A binder for this site on ribonuclease VapC faces a mixed surface. The site is mostly helical, with greasy leucine and isoleucine side chains lying among charged glutamates. Covering hydrocarbon is generally favorable, while stripping water from a carboxylate is costly, and here one antibody Fv has to deal with both.

Target sequence: MAAVIYLDTHVVVWLYAGDLELLPQGVRDLLEREELVISPMVELELQYLYESGRTTQPARVVVDALEEEIGLSRCGLPFGQVIAKALEQDWTRDPFDRVIVAQARARRLPLVTRDQTIRDHYREAIWIE

Starting Fv: VH: QVQLVQSGAEVKKPGASVKVSCKASGYTFYLSTIHWVRQAPGQGLEWVGWIRIYSGRTFYAQKFRGRVTMTRDTSISTAYMELSRLRSDDTAVYYCARSHGKSKTGELDYWGRGTLVTVSS VL: QAVLTQPPSVSGAPGQRVTISCTGSSSFSGGGFYVHWYQQLPGTAPKLLIYGNSNRRSGVPDRFSGSKSGTSASLAITGLQAEDEADYYCQSYDSSSGRVVFGGGTQLTVL

The predicted pose of the binder on its target:
């Protein structure tokens, strides 16, 4: 039975773009084995990246493609519940990171991220070389 | 438009190996799974195995384990199937076909035109 | 071990309705099994017609339909045309193992 793991925005970007050299084999094995979920805040950040010219496709195109191809889903936790958990993440002022981590933390589930600050402050954050 | 372009026909002797290629275009290759399916003359479709492109994980039909190796090169959007220790009953058209990378339903939505492999002495 | 059984052949006259059955083991009726249908014209690769039991692929005429009931799935073709003469395969996927299973194929003749 597959466990559930959350992906941060960069993992989603790299996976969609095919930047597989940025996804080490340990991460690719997790992506194969586990059920994949994102905070809706990841989708919002993807749209921001598109609008600022840092990526080439709108967020819906990216998320819909990954949903279709590899079963990525959006977390359905109530927004108020996620925000209540986000209030506790005082170690970051980045609103995207704060909500993304809060979403995974509210369910006590792993978050796949290379970001060292997140890994320093969330025990269930993972990055496997 | 999605295309899977396969390498040309091969004639091999028993005991040899063959490596068939499948070059993908028009979609996000590394998010997909490539299946190999063969069809002997006058026969039905026989699944050989698949390779999940982003992880490199493979799964082979039991009949072919030990003789088949599936690989890919994402830099040129190409999947490969190598079949060793060929026998005359390996004579078939070998198709590559695409499914979603982690499909729960497993449909093969795009197919190559096939590669005829003939094994004769 | 999942097995899909199809009749070896079926026939029909132009304009008529034909059905092609695809029967699986008793575990086939579970919610985890989906049936897909392929058309193979002579000398060509198979082409996906119906996926997920009943979803028509874009560009497939609405006279093709799929259904699943109990241990059986069916491909129905109404308004039969000469161009429908082909081999038809059902296929399922064992999600627990990752194994793909094809039926033996059905040769449709249009008389």
């Amino acid at each position: 039975m597959a466990a559930v793991i959350y992906l941060d925005t960069h993992v989603v970007v790299w996976l969609y773009a095919g930047d597989l050299e940025l996804l080490p084999q340990g991460v690719r094995d997790l992506l194969e084995r586990e059920e994949l979920v994102i905070s809706p805040m990841v989708e919002l950040e993807l749209q921001y990246l598109y609008e600022s010219g840092r990526t080439t496709q709108p967020a819906r195109v990216v998320v819909d493609a990954l949903e279709e191809e590899i079963g990525l889903s959006r977390c359905g936790l109530p927004f108020g519940q996620v925000i209540a958990k986000a209030l506790e993440q005082d170690w970051t002022r980045d609103p995207f990171d704060r909500v993304i981590v809060a979403q995974a933390r509210a369910r006590r589930l792993p978050l796949v991220t290379r970001d060292q600050t997140i890994r320093d402050h969330y025990r269930e954050a993972i990055w496997i070389e | 438009q999605v295309q899977l372009v396969q390498s040309g026909a091969e004639v091999k002797k028993p005991g040899a190996s063959v490596k068939v290629s499948c070059k993908a275009s028009g979609y996000t290759f590394y998010l997909s799974t490539i299946h190999w399916v063969r069809q002997a003359p006058g026969q039905g479709l026989e699944w050989v195995g698949w390779i999940r492109i982003y992880s490199g994980r493979t799964f082979y039909a039991q009949k072919f384990r030990g003789r088949v190796t599936m690989t890919r090169d994402t830099s040129i959007s190409t999947a490969y199937m190598e079949l060793s220790r060929l026998r005359s009953d390996d004579t078939a058209v070998y198709y590559c076909a695409r499914s979603h990378g982690k499909s729960k339903t497993g449909e093969l939505d795009y197919w190559g035109r096939g590669t005829l492999v003939t094994v004769s002495s | 071990q999942a097995v899909l059984t199809q009749p070896p052949s079926v026939s029909g006259a132009p304009g008529q309705r034909v059905t092609i059955s695809c029967t699986g083991s008793s575990s086939f009726s579970g919610g985890g099994f989906y049936v897909h249908w392929y058309q193979q014209l002579p000398g060509t690769a198979p082409k996906l017609l119906i996926y997920g039991n009943s979803n028509r692929r874009s560009g497939v005429p609405d006279r093709f339909s799929g259904s699943k009931s109990g241990t059986s799935a069916s491909l129905a073709i109404t308004g039969l045309q000469a161009e429908d003469e082909a081999d038809y395969y059902c296929q399922s996927y064992d999600s627990s193992s990752g194994r793909v299973v094809f039926g033996g194929g059905t040769q449709l003749t249009v008389l």

All structures and outcomes here come from computation, and none is measured in an experiment. Binder residues carry H: for the heavy chain or L: for the light chain, numbered sequentially along each; residues without a prefix belong to the target. Each mutant is made from the parent, the best design so far, and compared with it.

## Mutant 1: H:R52S

Problem: Would H:R52S, in CDR-H2, be a step backward for this binder?

Solution: Yes, predicted binding worsens greatly, and the parent stays. H:Arg52 lies against Glu32 and forms a salt bridge with it. Serine is short and uncharged, so losing that pairing is a likely cause, although the mutant cannot be placed reliably on the target.

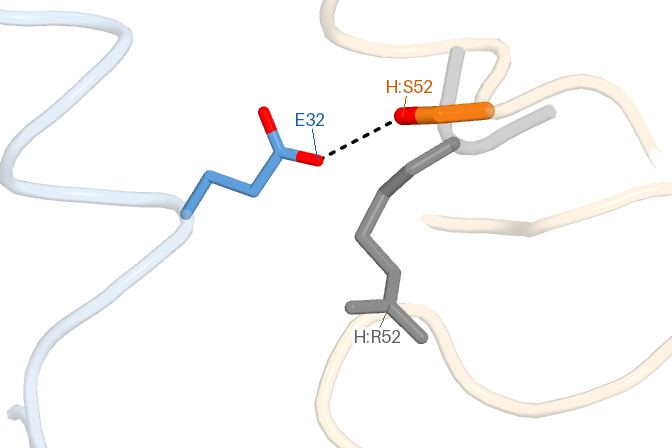
H:R52S beside Glu32, with the old side chain in gray, the new one in orange and the target in blue. In every panel, a dashed line is a polar contact in that particular model; some don't hold up in repeat predictions, and the text doesn't count them.

## Mutant 2: H:L31P and H:S55Y

Problem: True or false: H:L31P in CDR-H1 and H:S55Y in CDR-H2 together change predicted binding very little.

Solution: False; it deteriorates sharply, and neither edit is kept. In the parent, H:Leu31 nestles against Leu15, Leu66 and Glu69, while H:Ser55 makes a backbone hydrogen bond with Gln25. The mutant's binding geometry is uncertain. Proline may distort its loop, or tyrosine may be too bulky.

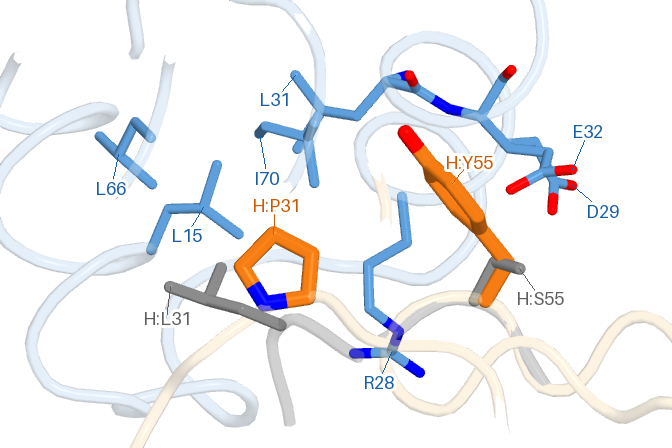
H:L31P and H:S55Y laid onto the parent's pose, near Leu15, Arg28, Glu32 and Leu66.

## Mutant 3: H:K102H

Problem: Put plainly, does H:K102H, in CDR-H3, help or harm predicted binding?

Solution: It harms it badly, so lysine stays. H:Lys102 hydrogen-bonds to the backbone of target Leu31 and Glu34, pairs backbone to backbone with Glu69, and rests on Ile70. No dependable complex emerges with histidine, which probably lacks the reach and steady charge for this job.

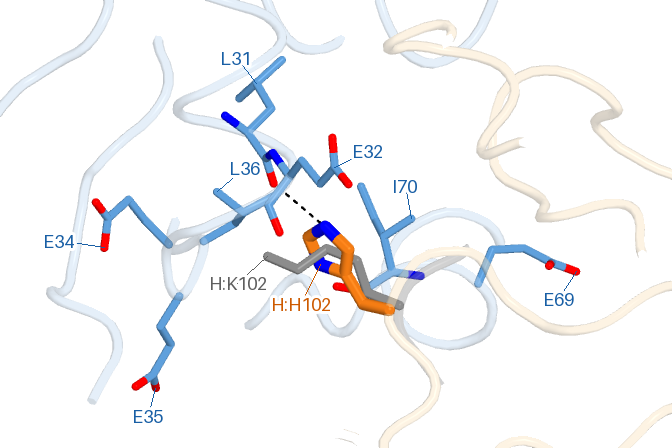
H:K102H with target Leu31, Glu34, Glu69 and Ile70.

## Mutant 4: H:T28P and H:H100K

Problem: Do H:T28P in CDR-H1 and H:H100K in CDR-H3 cost us any predicted binding?

Solution: No, they gain some, and this mutant becomes the parent. H:Lys100 lies along Glu68 and Glu69 as histidine does, but trades a hydrogen bond to Glu69 for a salt bridge with Glu68. A full positive charge plausibly suits this acidic pair. H:Pro28, like threonine, only grazes the target, and Glu32 switches its hydrogen bond from H:Tyr54 to H:Ser55. This comparison alone cannot divide the credit.

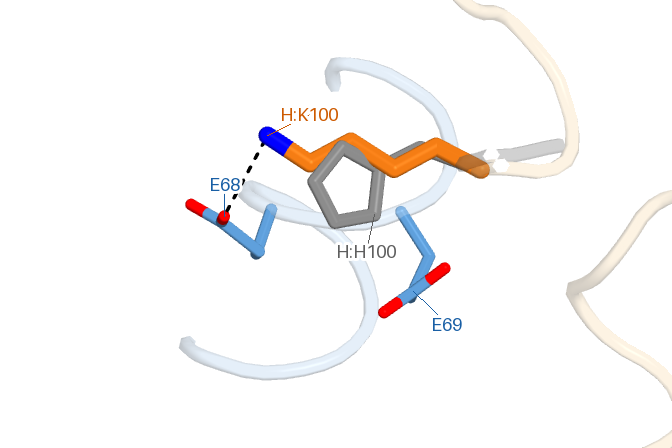
H:H100K beside Glu68 and Glu69.

## Mutant 5: H:S99F

Problem: Would H:S99F, in CDR-H3, hurt the binder's modelled grip?

Solution: Yes, it is predicted to weaken it severely, and serine stays. H:Ser99 makes no lasting target contact and the mutant has no trustworthy placement, so contacts do not explain the loss. Perhaps the large ring disturbs the loop.

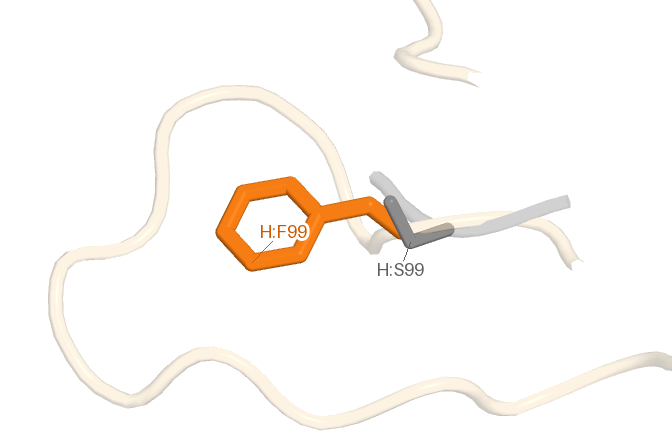
H:S99F, with no target residue near enough to draw.

## Mutant 6: H:S55L

Problem: Does H:S55L strengthen the binder's predicted hold?

Solution: No, it gets weaker, and the edit is dropped. H:Ser55 hydrogen-bonds with Gln25 and Glu32. Leucine instead presses against target Arg28, Leu31 and Glu32, while H:Tyr54 loses its packing on the latter two and framework H:Thr74 leaves Leu20. The added bulk seems to displace a neighbor as well as sacrificing hydrogen bonds.

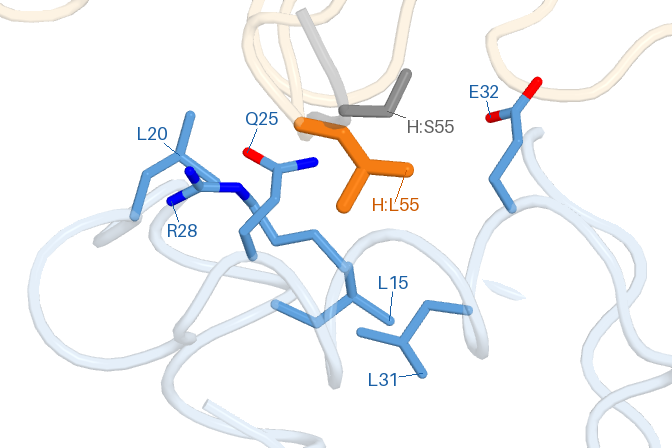
H:S55L among target Gln25, Arg28, Leu31 and Glu32.

## Mutant 7: H:R98L and H:K100T

Problem: Would H:R98L with H:K100T, both in CDR-H3, be a step backward?

Solution: Yes, computed binding is far worse, and the parent stands. H:Arg98 forms a salt bridge with Glu69, and H:Lys100 with Glu68. The mutant yields no reliable complex, probably because its neutral side chains can replace neither pairing.

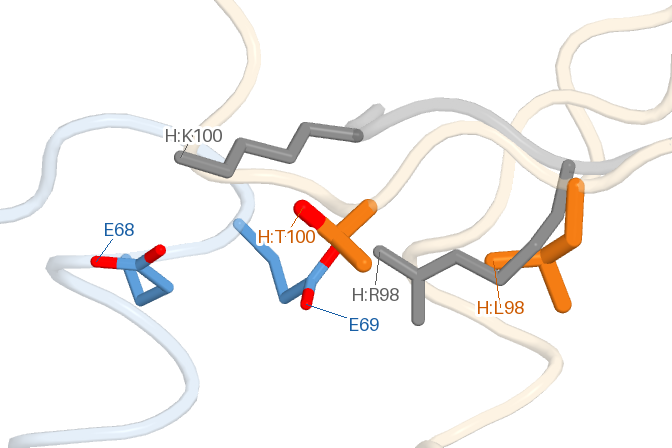
H:R98L and H:K100T laid onto the parent's pose, beside Glu68 and Glu69.

## Mutant 8: H:T33Q and H:I53P

Problem: True or false: H:T33Q in CDR-H1 with H:I53P in CDR-H2 leaves predicted binding nearly unchanged.

Solution: False; it falls steeply, and both edits are discarded. Neither original residue touches the target steadily, and the mutant's position is uncertain, so contacts offer no explanation. These residues may support the shape of their loops.

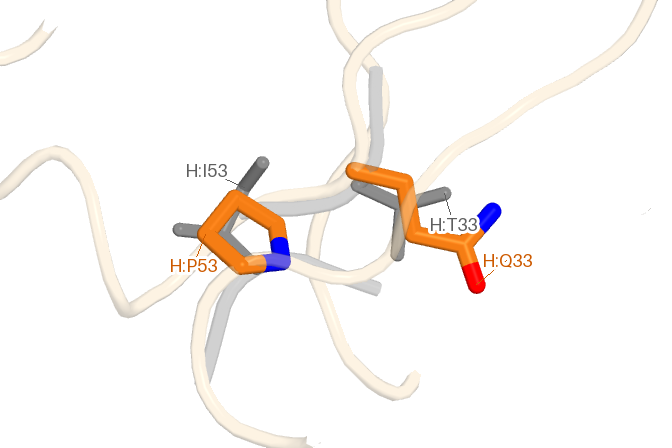
H:T33Q and H:I53P, with no target residue close enough to show.

## Mutant 9: H:Y30F

Problem: Does H:Y30F, in CDR-H1, help or harm predicted binding?

Solution: Helps, and this is the new parent. H:Tyr30 sits against Leu15 and Gly18; phenylalanine keeps both contacts and also reaches Leu20 and Leu23. Removing the hydroxyl from the ring's tip may let it settle more comfortably among these leucines.

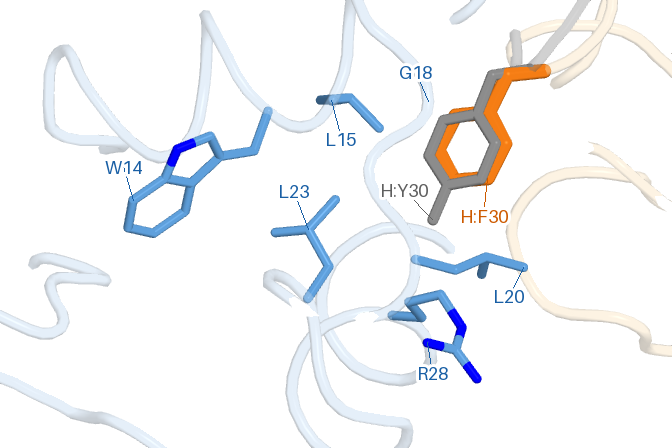
H:Y30F near Leu15, Gly18, Leu20 and Leu23.

## Mutant 10: H:F30T and H:R57S

Problem: Does combining H:F30T with H:R57S, in CDR-H2, cost anything in modelled binding?

Solution: No, it brings a predicted gain, and both edits carry forward. H:Thr30 gives up the ring's leucine contacts and touches only Gly18. H:Ser57 replaces arginine's salt bridge to Glu32 with a hydrogen bond. Meanwhile H:Pro28 settles on Tyr16, H:Tyr54 reaches Leu15, and H:Thr74 hydrogen-bonds to the Gly18 backbone. Smaller side chains may let the surrounding surface fit better, though neither edit is tested alone.

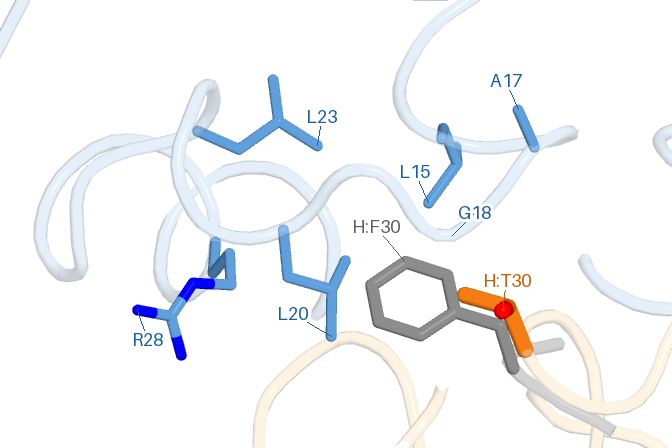
H:F30T near Leu15, Gly18, Leu20 and Leu23.

## Mutant 11: L:F33Y

Problem: Would L:F33Y, in CDR-L1, hurt the binder's predicted grip?

Solution: No, binding is expected to hold about steady, and the parent is retained. Neither ring makes sustained contact with the target, so the added hydroxyl presumably has little to act on.

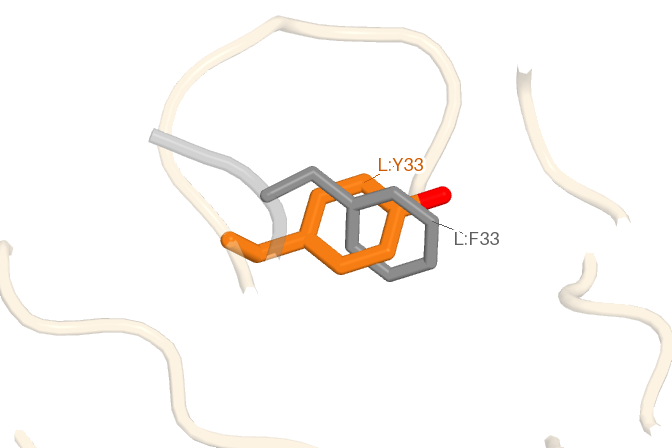
L:F33Y, with no target residue within drawing range.

## Mutant 12: H:T30S and H:S32R

Problem: Do H:T30S and H:S32R, both in CDR-H1, strengthen the modelled hold?

Solution: No, it gets much weaker, and neither is kept. H:Ser30 exchanges contact with Gly18 for a hydrogen bond to the Leu15 backbone. Where H:Ser32 only brushes Glu69, arginine forms a salt bridge, but H:Arg98 loses its own bridge to that glutamate. The arginines may compete, so a new salt bridge need not be a net gain.

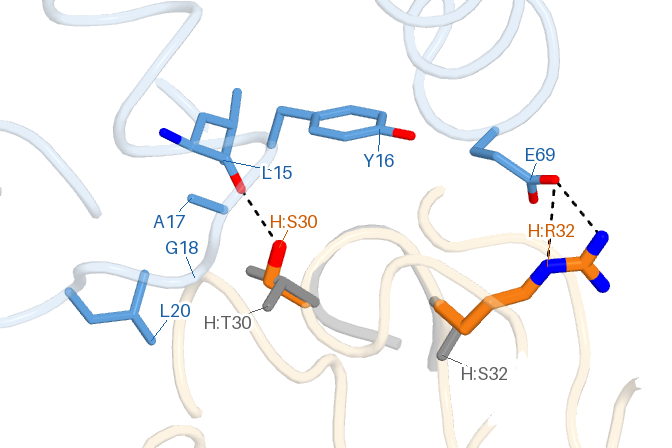
H:T30S and H:S32R with Leu15, Gly18 and Glu69.

## Mutant 13: H:I53Q and H:S57D

Problem: Would H:I53Q with H:S57D set this binder back?

Solution: Yes, predicted binding worsens greatly, and the parent stays. H:Ser57 hydrogen-bonds to Glu32, whereas aspartate brings negative charge close to Asp29 and Glu32. H:Ser55 also loses its hydrogen bond to Glu32, though H:Tyr54 gains one. Repulsion is a plausible cause. Position H:53 only skims Leu20 either way, but glutamine could affect the loop itself.

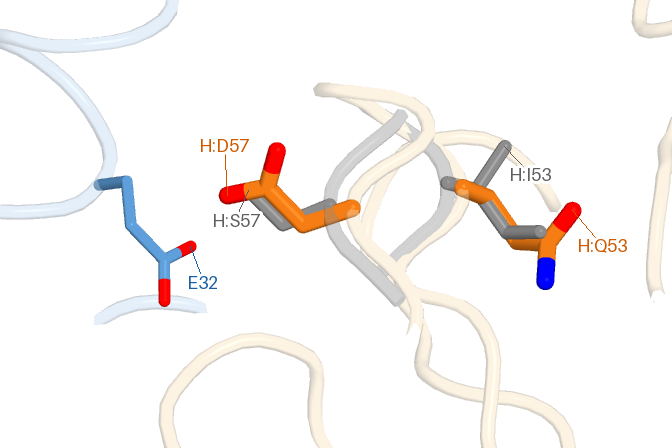
H:I53Q and H:S57D with Glu32.

## Mutant 14: H:L31F and H:Y54L

Problem: True or false: H:L31F with H:Y54L, in CDR-H2, makes little difference to computed binding.

Solution: False; it deteriorates greatly, and both edits are dropped. H:Phe31 keeps leucine's contacts with Leu15, Leu66 and Ile70 but loses Ala65 and Glu69. H:Leu54 gains Arg28 but loses tyrosine's contact with Ile70. The hydrogen bonds from H:Ser57 to Glu32 and H:Lys102 to Glu69 also disappear. Both replacements are hydrophobic, which suggests that shape matters here too.

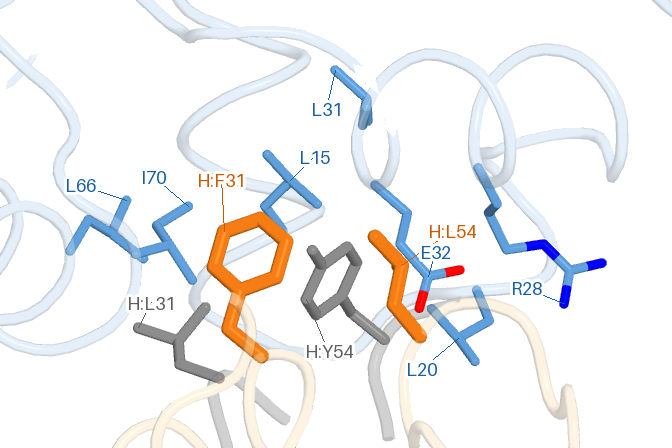
H:L31F and H:Y54L among target Leu15, Leu31, Leu66 and Ile70.

## Mutant 15: H:Y54I and L:F33Y

Problem: Plainly, does H:Y54I with L:F33Y help or harm predicted binding?

Solution: It harms it severely, and the parent stands. H:Tyr54 spans target Leu15, Leu31, Glu32 and Ile70, while isoleucine meets only Leu15 and Arg28. H:Ser57 and H:Thr74 also lose their hydrogen bonds to the target. Since L:F33Y alone is about neutral, H:Y54I is the likely cause: a short, branched side chain apparently cannot cover what the ring does.

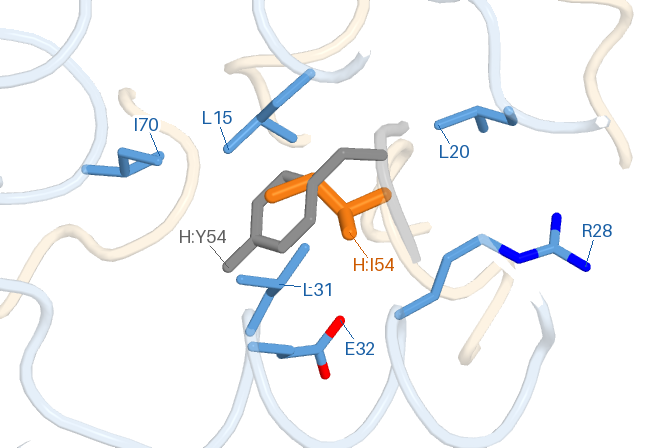
H:Y54I with target Leu15, Arg28, Leu31, Glu32 and Ile70.

## Mutant 16: H:R98E and H:K102R

Problem: Do H:R98E and H:K102R cost us any predicted binding?

Solution: Yes, some is lost, and neither edit is kept. H:Glu98 puts a like charge beside Glu69 in place of a salt bridge. H:Arg102 preserves most of lysine's contacts, though not those with Glu32, and H:Pro28 slips off Tyr16. The charge reversal looks the likelier cause, but the edits are not separated.

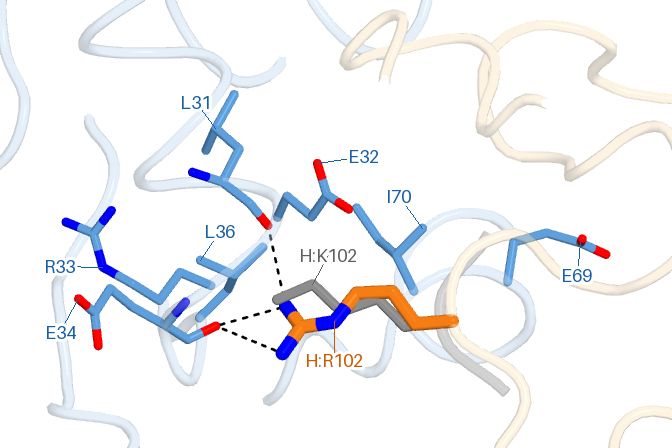
H:K102R with target Leu31, Glu32, Glu34, Glu69 and Ile70.

## Mutant 17: H:K100H

Problem: Would H:K100H hurt the binder's modelled grip?

Solution: Yes, it weakens predicted binding, so lysine stays. Histidine still lies against Glu68 and Glu69, but a hydrogen bond to Glu69 replaces the salt bridge with Glu68. This single edit isolates H:100 and supports the inference that a full positive charge is preferred there.

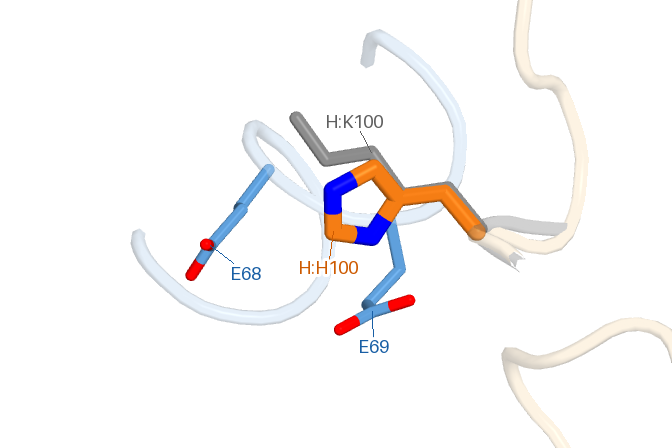
H:K100H beside Glu68 and Glu69.

## What this target wants

The best design overall is mutant 10, which carries H:T28P, H:Y30T, H:R57S and H:H100K and is predicted to bind far better than the start.

Final Fv: VH: QVQLVQSGAEVKKPGASVKVSCKASGYPFTLSTIHWVRQAPGQGLEWVGWIRIYSGSTFYAQKFRGRVTMTRDTSISTAYMELSRLRSDDTAVYYCARSKGKSKTGELDYWGRGTLVTVSS VL: QAVLTQPPSVSGAPGQRVTISCTGSSSFSGGGFYVHWYQQLPGTAPKLLIYGNSNRRSGVPDRFSGSKSGTSASLAITGLQAEDEADYYCQSYDSSSGRVVFGGGTQLTVL

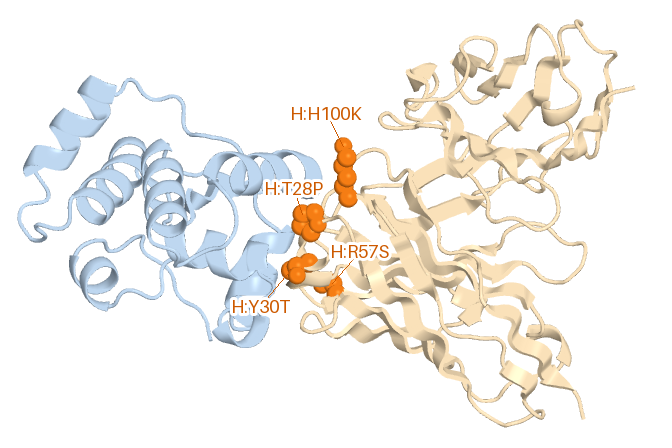
The whole final complex, with the target in pale blue, the binder in pale orange and side chains that differ from the start as orange spheres.

The predictions favor a heavy-chain interface that meets the glutamates with well-placed positive charges: H:Arg52 at Glu32, H:Arg98 at Glu69 and H:Lys100 at Glu68. They also favor a long hydrogen-bond donor, H:Lys102, reaching the target's backbone. The hydrophobic patch around Leu15 and Ile70 is best served, among these mutants, by leucine at H:31 and tyrosine's ring at H:54. Around this core, the favored design has small polar residues at H:30, H:55 and H:57.

The predictions argue against acidic residues facing the glutamates, extra bulk at H:55 or H:99, and shorter side chains at H:52, H:54 or H:102. Paired edits also suggest caution with proline at H:31 or H:53, and with a second arginine competing for Glu69.